Design review: a three-helix minibinder against a HAD-superfamily hydrolase

The target was a HAD-superfamily hydrolase (subfamily IA, variant 3) from Oceanospirillaceae; the sequence used may be only one domain of it. The binder was a 66-residue minibinder. All structures and binding outcomes below were computed, not measured in an experiment.

Target sequence: MMHSYKAILFDCDGVIVDTENLSNDLLRTMLKELGLELDDQTLHDKFTGFTNQENLQNAEAMLGKALPDDFDSIYRQKFQALMEEELAPITGVVELLNKITVPIAMATNARRQEMNYKLNKIQLAERFSTRFCVEDVAKGKPSPELYLTAAQALSTEPKDCIVIEDSVAGIRAGRAAGMRVFAFSESVPAELQLAAGATEVFNSMKELEGLLGLS

Starting design: QDYPESWPPEARAELRAVAKEVLGRLMKIAEKRGDSEEKINRYIRILGKEYGRAIMADLKEEYYAQ

The starting design laid helices 1 and 2 across the target, with helix 3 at the edge. Along helix 1, E14 paired with the target's K139, L15 sat on its P142, V18, E21 and V22 met its R172, and L26 and R33 reached its L192 and E191. On helix 2, Y43 and I46 covered the target's P189 and L192, L47 lay between V168 and L192, and E50 and Y51 met V168. K49 rested on the target's G49 and F50, and R53 of helix 3 paired with E54. The site was therefore a greasy strip (P142, V168, P189, L192) bordered by charges. Each variant below was built on the working design, the best one so far.

1. The first variant was L47Y, on helix 2. Our calculations indicated that this substitution disfavored complex formation with the target, and the working design stood. L47 had packed against the target's V168 and L192. The model gave no reliable placement for Y47, so its new contacts are unknown. Tyrosine is larger and carries a polar hydroxyl, which may have suited this greasy spot poorly.

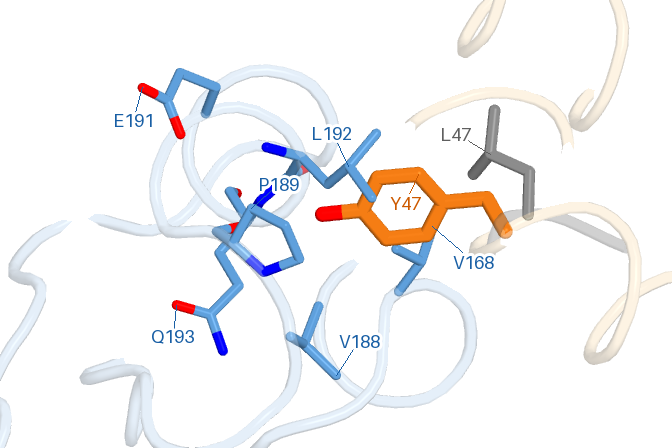
Close-up of L47Y laid onto the earlier design's pose, with the old side chain in gray, the new one in orange and target residues, including V168 and L192, in blue. Here and below, any dashes link polar atoms that lie close in one sampled model; the text goes by what most predictions agree on, which may be fewer bonds.

2. The next variant paired V18W on helix 1 with Y43V on helix 2. Swapped into the working design, the two changes were predicted to impair binding to the target, and neither was kept. V18 had touched the target's R172, while Y43 had covered P189, E191 and L192. Neither new side chain could be placed with confidence. Valine is smaller than tyrosine and has no ring, so cover over P189 and L192 was probably lost, though the tryptophan may share the blame.

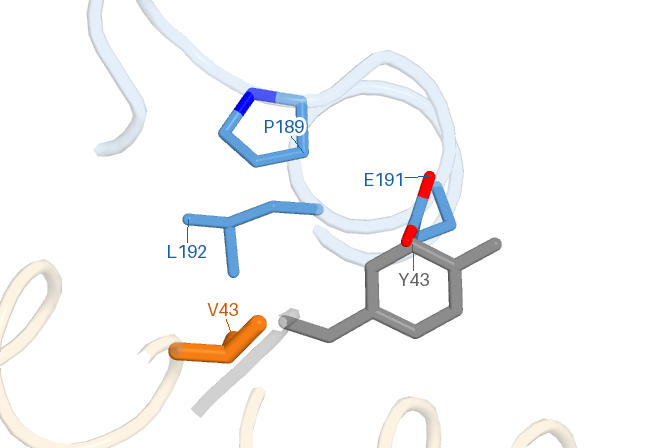
Close-up of Y43V, with the target's P189, E191 and L192.

3. This variant combined L15V on helix 1 with Y43D on helix 2. It was modelled to bind the target worse, probably, and the working design was unchanged. L15 had rested on the target's P142, and Y43 on P189, E191 and L192. The new contacts could not be resolved. Aspartate would put a negative charge near the target's E191, a likely source of repulsion, but the pair does not show how much the smaller V15 contributed.

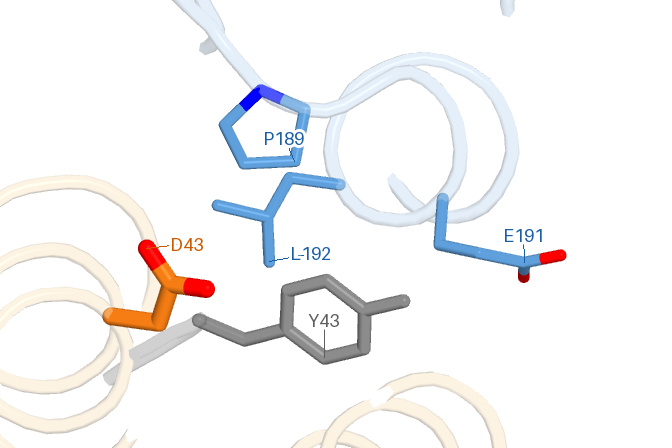
Close-up of Y43D, with the target's P189, E191 and L192.

4. Here the single substitution was K49F, on helix 2. As long as it was included, the binder was expected to underperform the working design, so lysine stayed. K49 had lain against the target's G49 and F50, and the pose of F49 was too uncertain to read. A phenylalanine might have been expected to suit F50, so the known contacts do not explain this result.

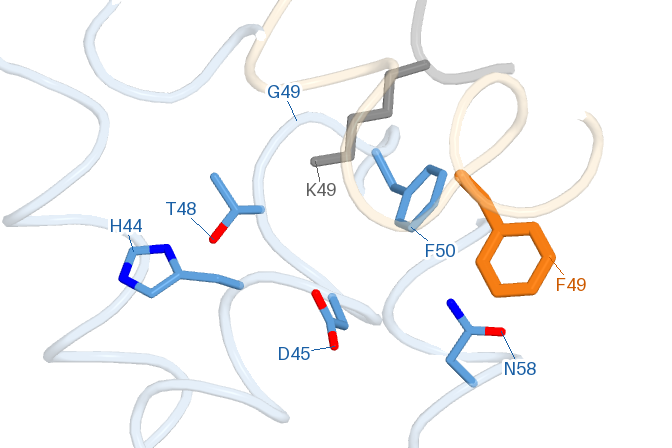
Close-up of K49F laid onto the earlier design's pose, with target residues including G49 and F50.

5. The substitution was E14I, near the start of helix 1. Our calculations indicated that it disfavored complex formation with the target, and it was dropped. E14 had formed a salt bridge with the target's K139. No trustworthy position emerged for I14, but isoleucine has no charge to offer a lysine, which probably accounts for at least part of the loss.

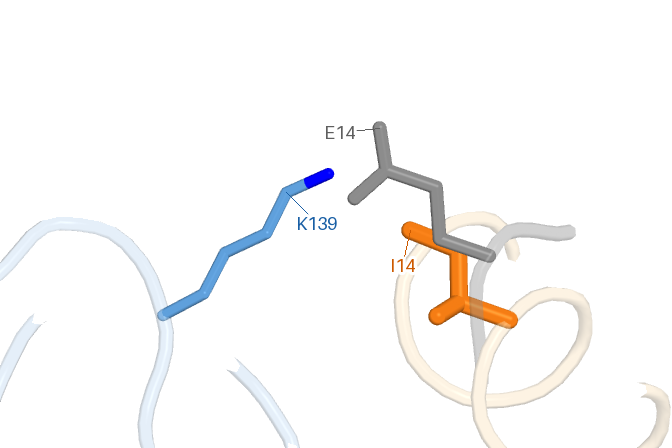
Close-up of E14I, with the target's K139.

6. This variant joined V22I on helix 1 to R45K on helix 2. Swapped into the working design, the pair was predicted not to alter binding to the target appreciably, and the working design was retained. V22 had packed against the target's V168, R172 and A195, while R45 had only light contact with D45 and F50. The new contacts were not resolved. Both changes preserve the character of the side chain, greasy for greasy and positive for positive, which may be why little moved.

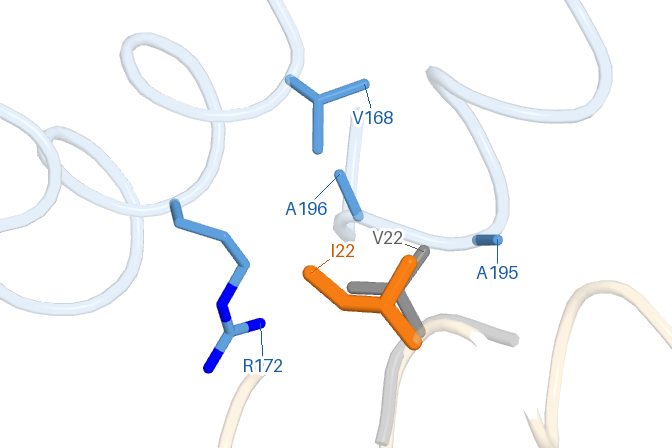
Close-up of V22I, with the target's V168, R172, A195 and A196.

7. The substitution was Y51F, on helix 2. The variant was predicted to bind the target far better, probably, and it became the working design. Y51 had touched the target's V168; F51 packed against P142, V168 and A169. Elsewhere, the backbone of S6 gained a hydrogen bond with the backbone of G140, and W7 packed on K139 while its side chain bonded to the backbone of G140. R25 lost a hydrogen bond to the backbone of A195. The two side chains differ only by a hydroxyl, so losing that polar group among greasy neighbors is the likeliest benefit.

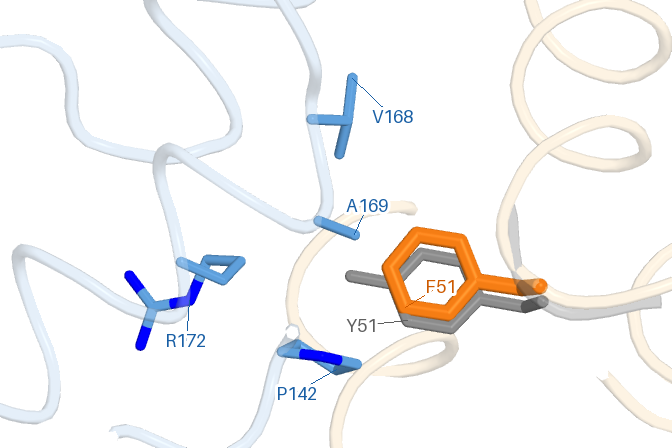
Close-up of Y51F, with the target's P142, V168, A169 and R172.

8. This variant paired R33E on helix 1 with E50Q on helix 2. As long as both were included, the binder was expected to underperform the working design by a wide margin, and neither was carried forward. R33 had formed a salt bridge with the target's E191. E50 had packed on S167 and V168, its side chain bonding to the backbone of V168 and A169. The new pose was not dependable. A glutamate at position 33 would face E191 with like charge, a probable penalty, but the share due to Q50 cannot be separated.

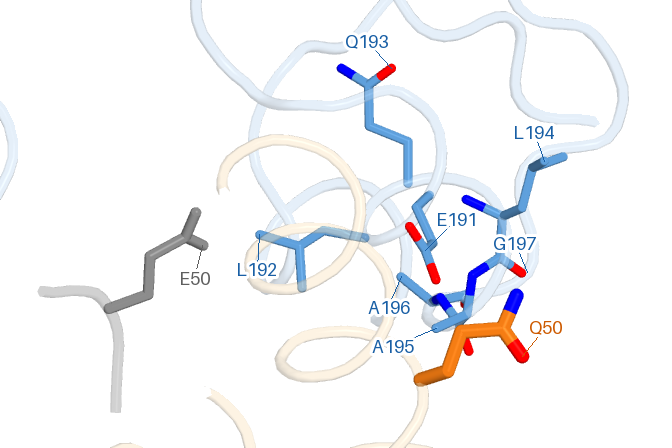
Close-up of E50Q laid onto the earlier design's pose, with target residues including E191, L192 and A195.

9. The substitution was L47A, on helix 2. Our calculations indicated that it strongly disfavored complex formation with the target, and leucine stayed. L47 still packed on the target's V168 and L192 in the working design, and A47 could not be placed reliably. Alanine is much smaller, so it probably left the space between those two residues poorly filled.

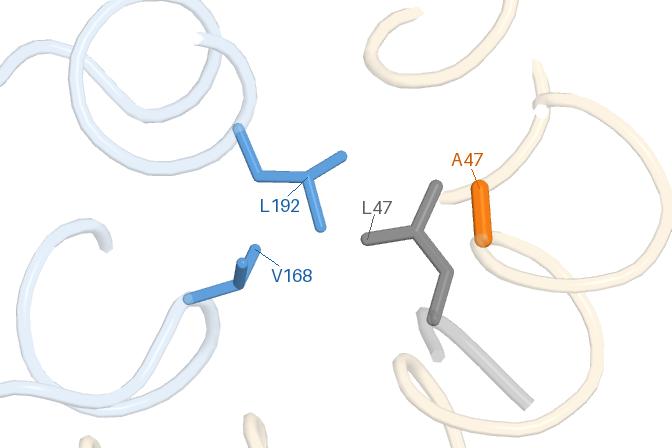
Close-up of L47A laid onto the earlier design's pose, with the target's V168 and L192.

10. This variant combined V18I on helix 1 with A54D on helix 3. Swapped into the working design, the pair was predicted to boost binding to the target, and both changes were carried forward. V18 had packed on the target's P142 and R172, and I18 kept both contacts. Position 54 had no steady target contact before or after. Isoleucine's slightly larger greasy surface may have helped, but the pair leaves the effect of D54 open.

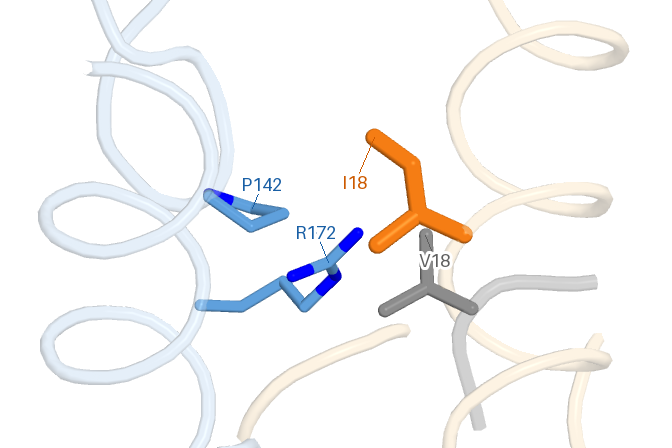
Close-up of V18I, with the target's P142 and R172.

11. Two loop substitutions, Q1Y and S6Q, came together near the binder's N-terminus. The variant was predicted to bind the target worse, probably, and the working design was kept. Q1 had made only passing contact with the target's T51, and Y1 made none that lasted. With Q6, the backbone hydrogen bond to G140 was gone, and W7 lost its packing on K139 and G140 and its bond to the backbone of G140. R42 gained contact with D45. The loss of the loop's hold around G140 probably outweighed that gain; which substitution caused it is unclear.

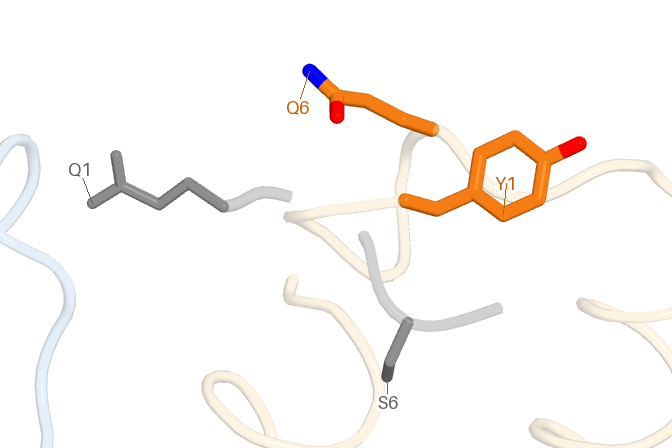
Close-up of S6Q and Q1Y, with the old binder laid onto the new pose and no target residue close enough to be drawn.

12. This variant joined L15R on helix 1 to F51W on helix 2. As long as both were included, the binder was expected to fall far short of the working design, and neither was adopted. L15 had packed on the target's P142, whereas R15 held no steady contact. W51 kept the contacts of F51 with P142 and V168. W7 lost G140, P8 lost K139 and E50 lost A169. Trading a greasy side chain for a charged one beside P142 is a plausible cause, but the tryptophan cannot be cleared.

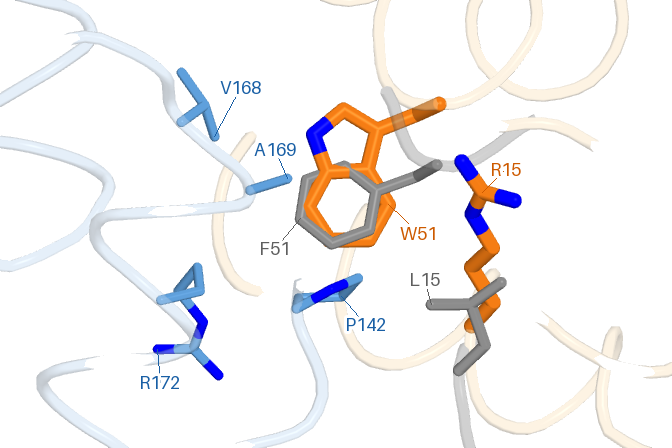
Close-up of F51W and L15R, with the target's P142, V168, A169 and R172.

13. Two acidic positions on helix 1 changed together, E14D and E21R. Our calculations indicated that the pair was neutral toward complex formation with the target, and the working design stayed as it was. E14 had paired with the target's K139 and E21 with its R172; neither D14 nor R21 held a steady contact. Losing two salt bridges would normally be expected to cost something, so the contacts do not explain the flat result.

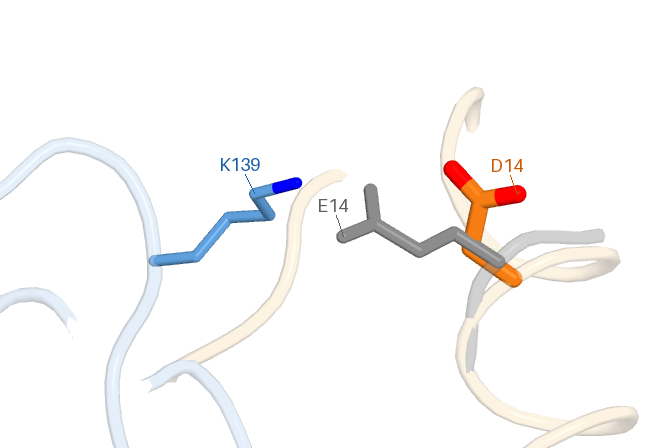
Close-up of E14D, with the target's K139.

14. The substitution was A17V, on helix 1. Swapped into the working design, it was predicted to impair binding to the target, and alanine was kept. Position 17 had no steady target contact with either residue. The recorded losses lay in the loop: the backbone bond between S6 and G140, and W7's packing on K139 and bond to the backbone of G140. The bulkier valine may have disturbed the loop indirectly, though the contacts do not show how.

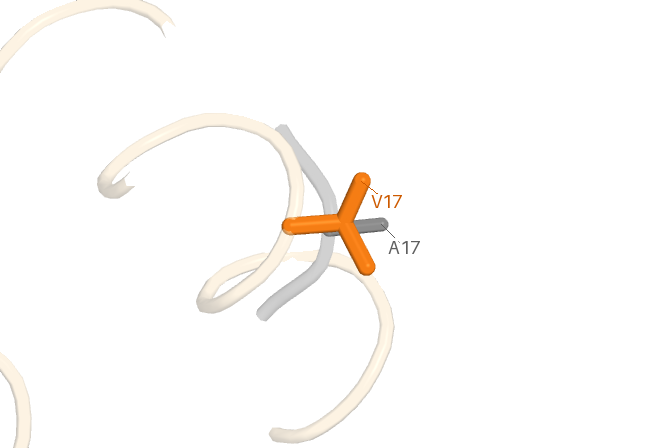
Close-up of A17V, with no target residue close enough to be drawn.

15. This variant paired G24E with R33K, both on helix 1. It was predicted to bind the target better, probably, and both substitutions entered the working design. Position 24 had no steady target contact before or after. R33 had packed on E191 and formed a salt bridge with it; K33 kept the packing, but the salt bridge was no longer seen. R42 gained contact with D45. Glycine is a poor helix former, so E24 may have steadied helix 1, though the two changes were not tested apart.

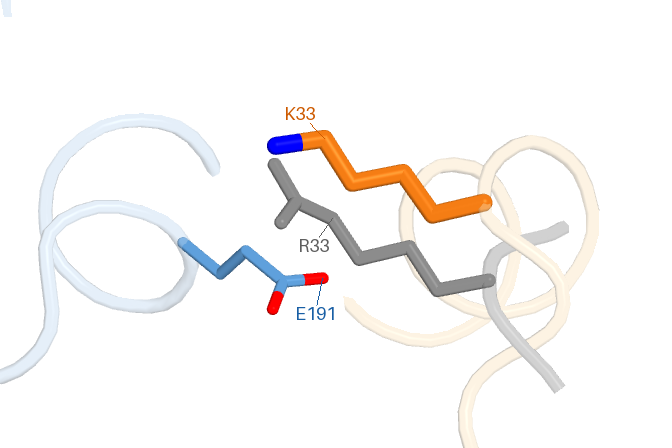
Close-up of R33K, with the target's E191.

The last working design was the best overall, predicted to be far better than the start. It carried V18I, G24E, R33K, Y51F and A54D.

Final design: QDYPESWPPEARAELRAIAKEVLERLMKIAEKKGDSEEKINRYIRILGKEFGRDIMADLKEEYYAQ

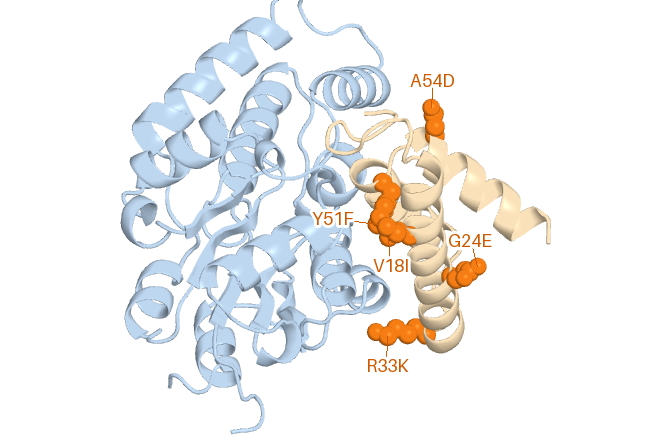
The whole final complex, with the target in pale blue, the binder in pale orange and the side chains that differ from the start as orange spheres.

What this target wants from a binder

The predictions favor a greasy center on helix 2. Position 47 is the clearest case: leucine against V168 and L192 outscored both a larger tyrosine and a smaller alanine, each tried alone. At position 51, phenylalanine was strongly preferred to tyrosine; tryptophan failed only alongside L15R, so it remains unsettled. Tyrosine at 43 and leucine at 15 look worth keeping, although every change there came with a partner. Isoleucine at 18 is a reasonable choice on the same terms.

Around that center, charge should complement the target. A positive side chain at 33 suits E191, and a glutamate there is best avoided, with the caveat that both changes were paired. Glutamate at 14 suits K139 better than isoleucine does, yet the neutral E14D and E21R pair suggests that the helix 1 salt bridges are not all essential. Lysine at 49 was preferred to phenylalanine for reasons still unclear. Glutamate at 50, bonded to the backbone of V168 and A169, is the safer choice.

Finally, the predictions favor protecting the N-terminal loop, where S6 and W7 hold the target around G140. Keep position 17 small, and check that loop even when a substitution lies away from the interface.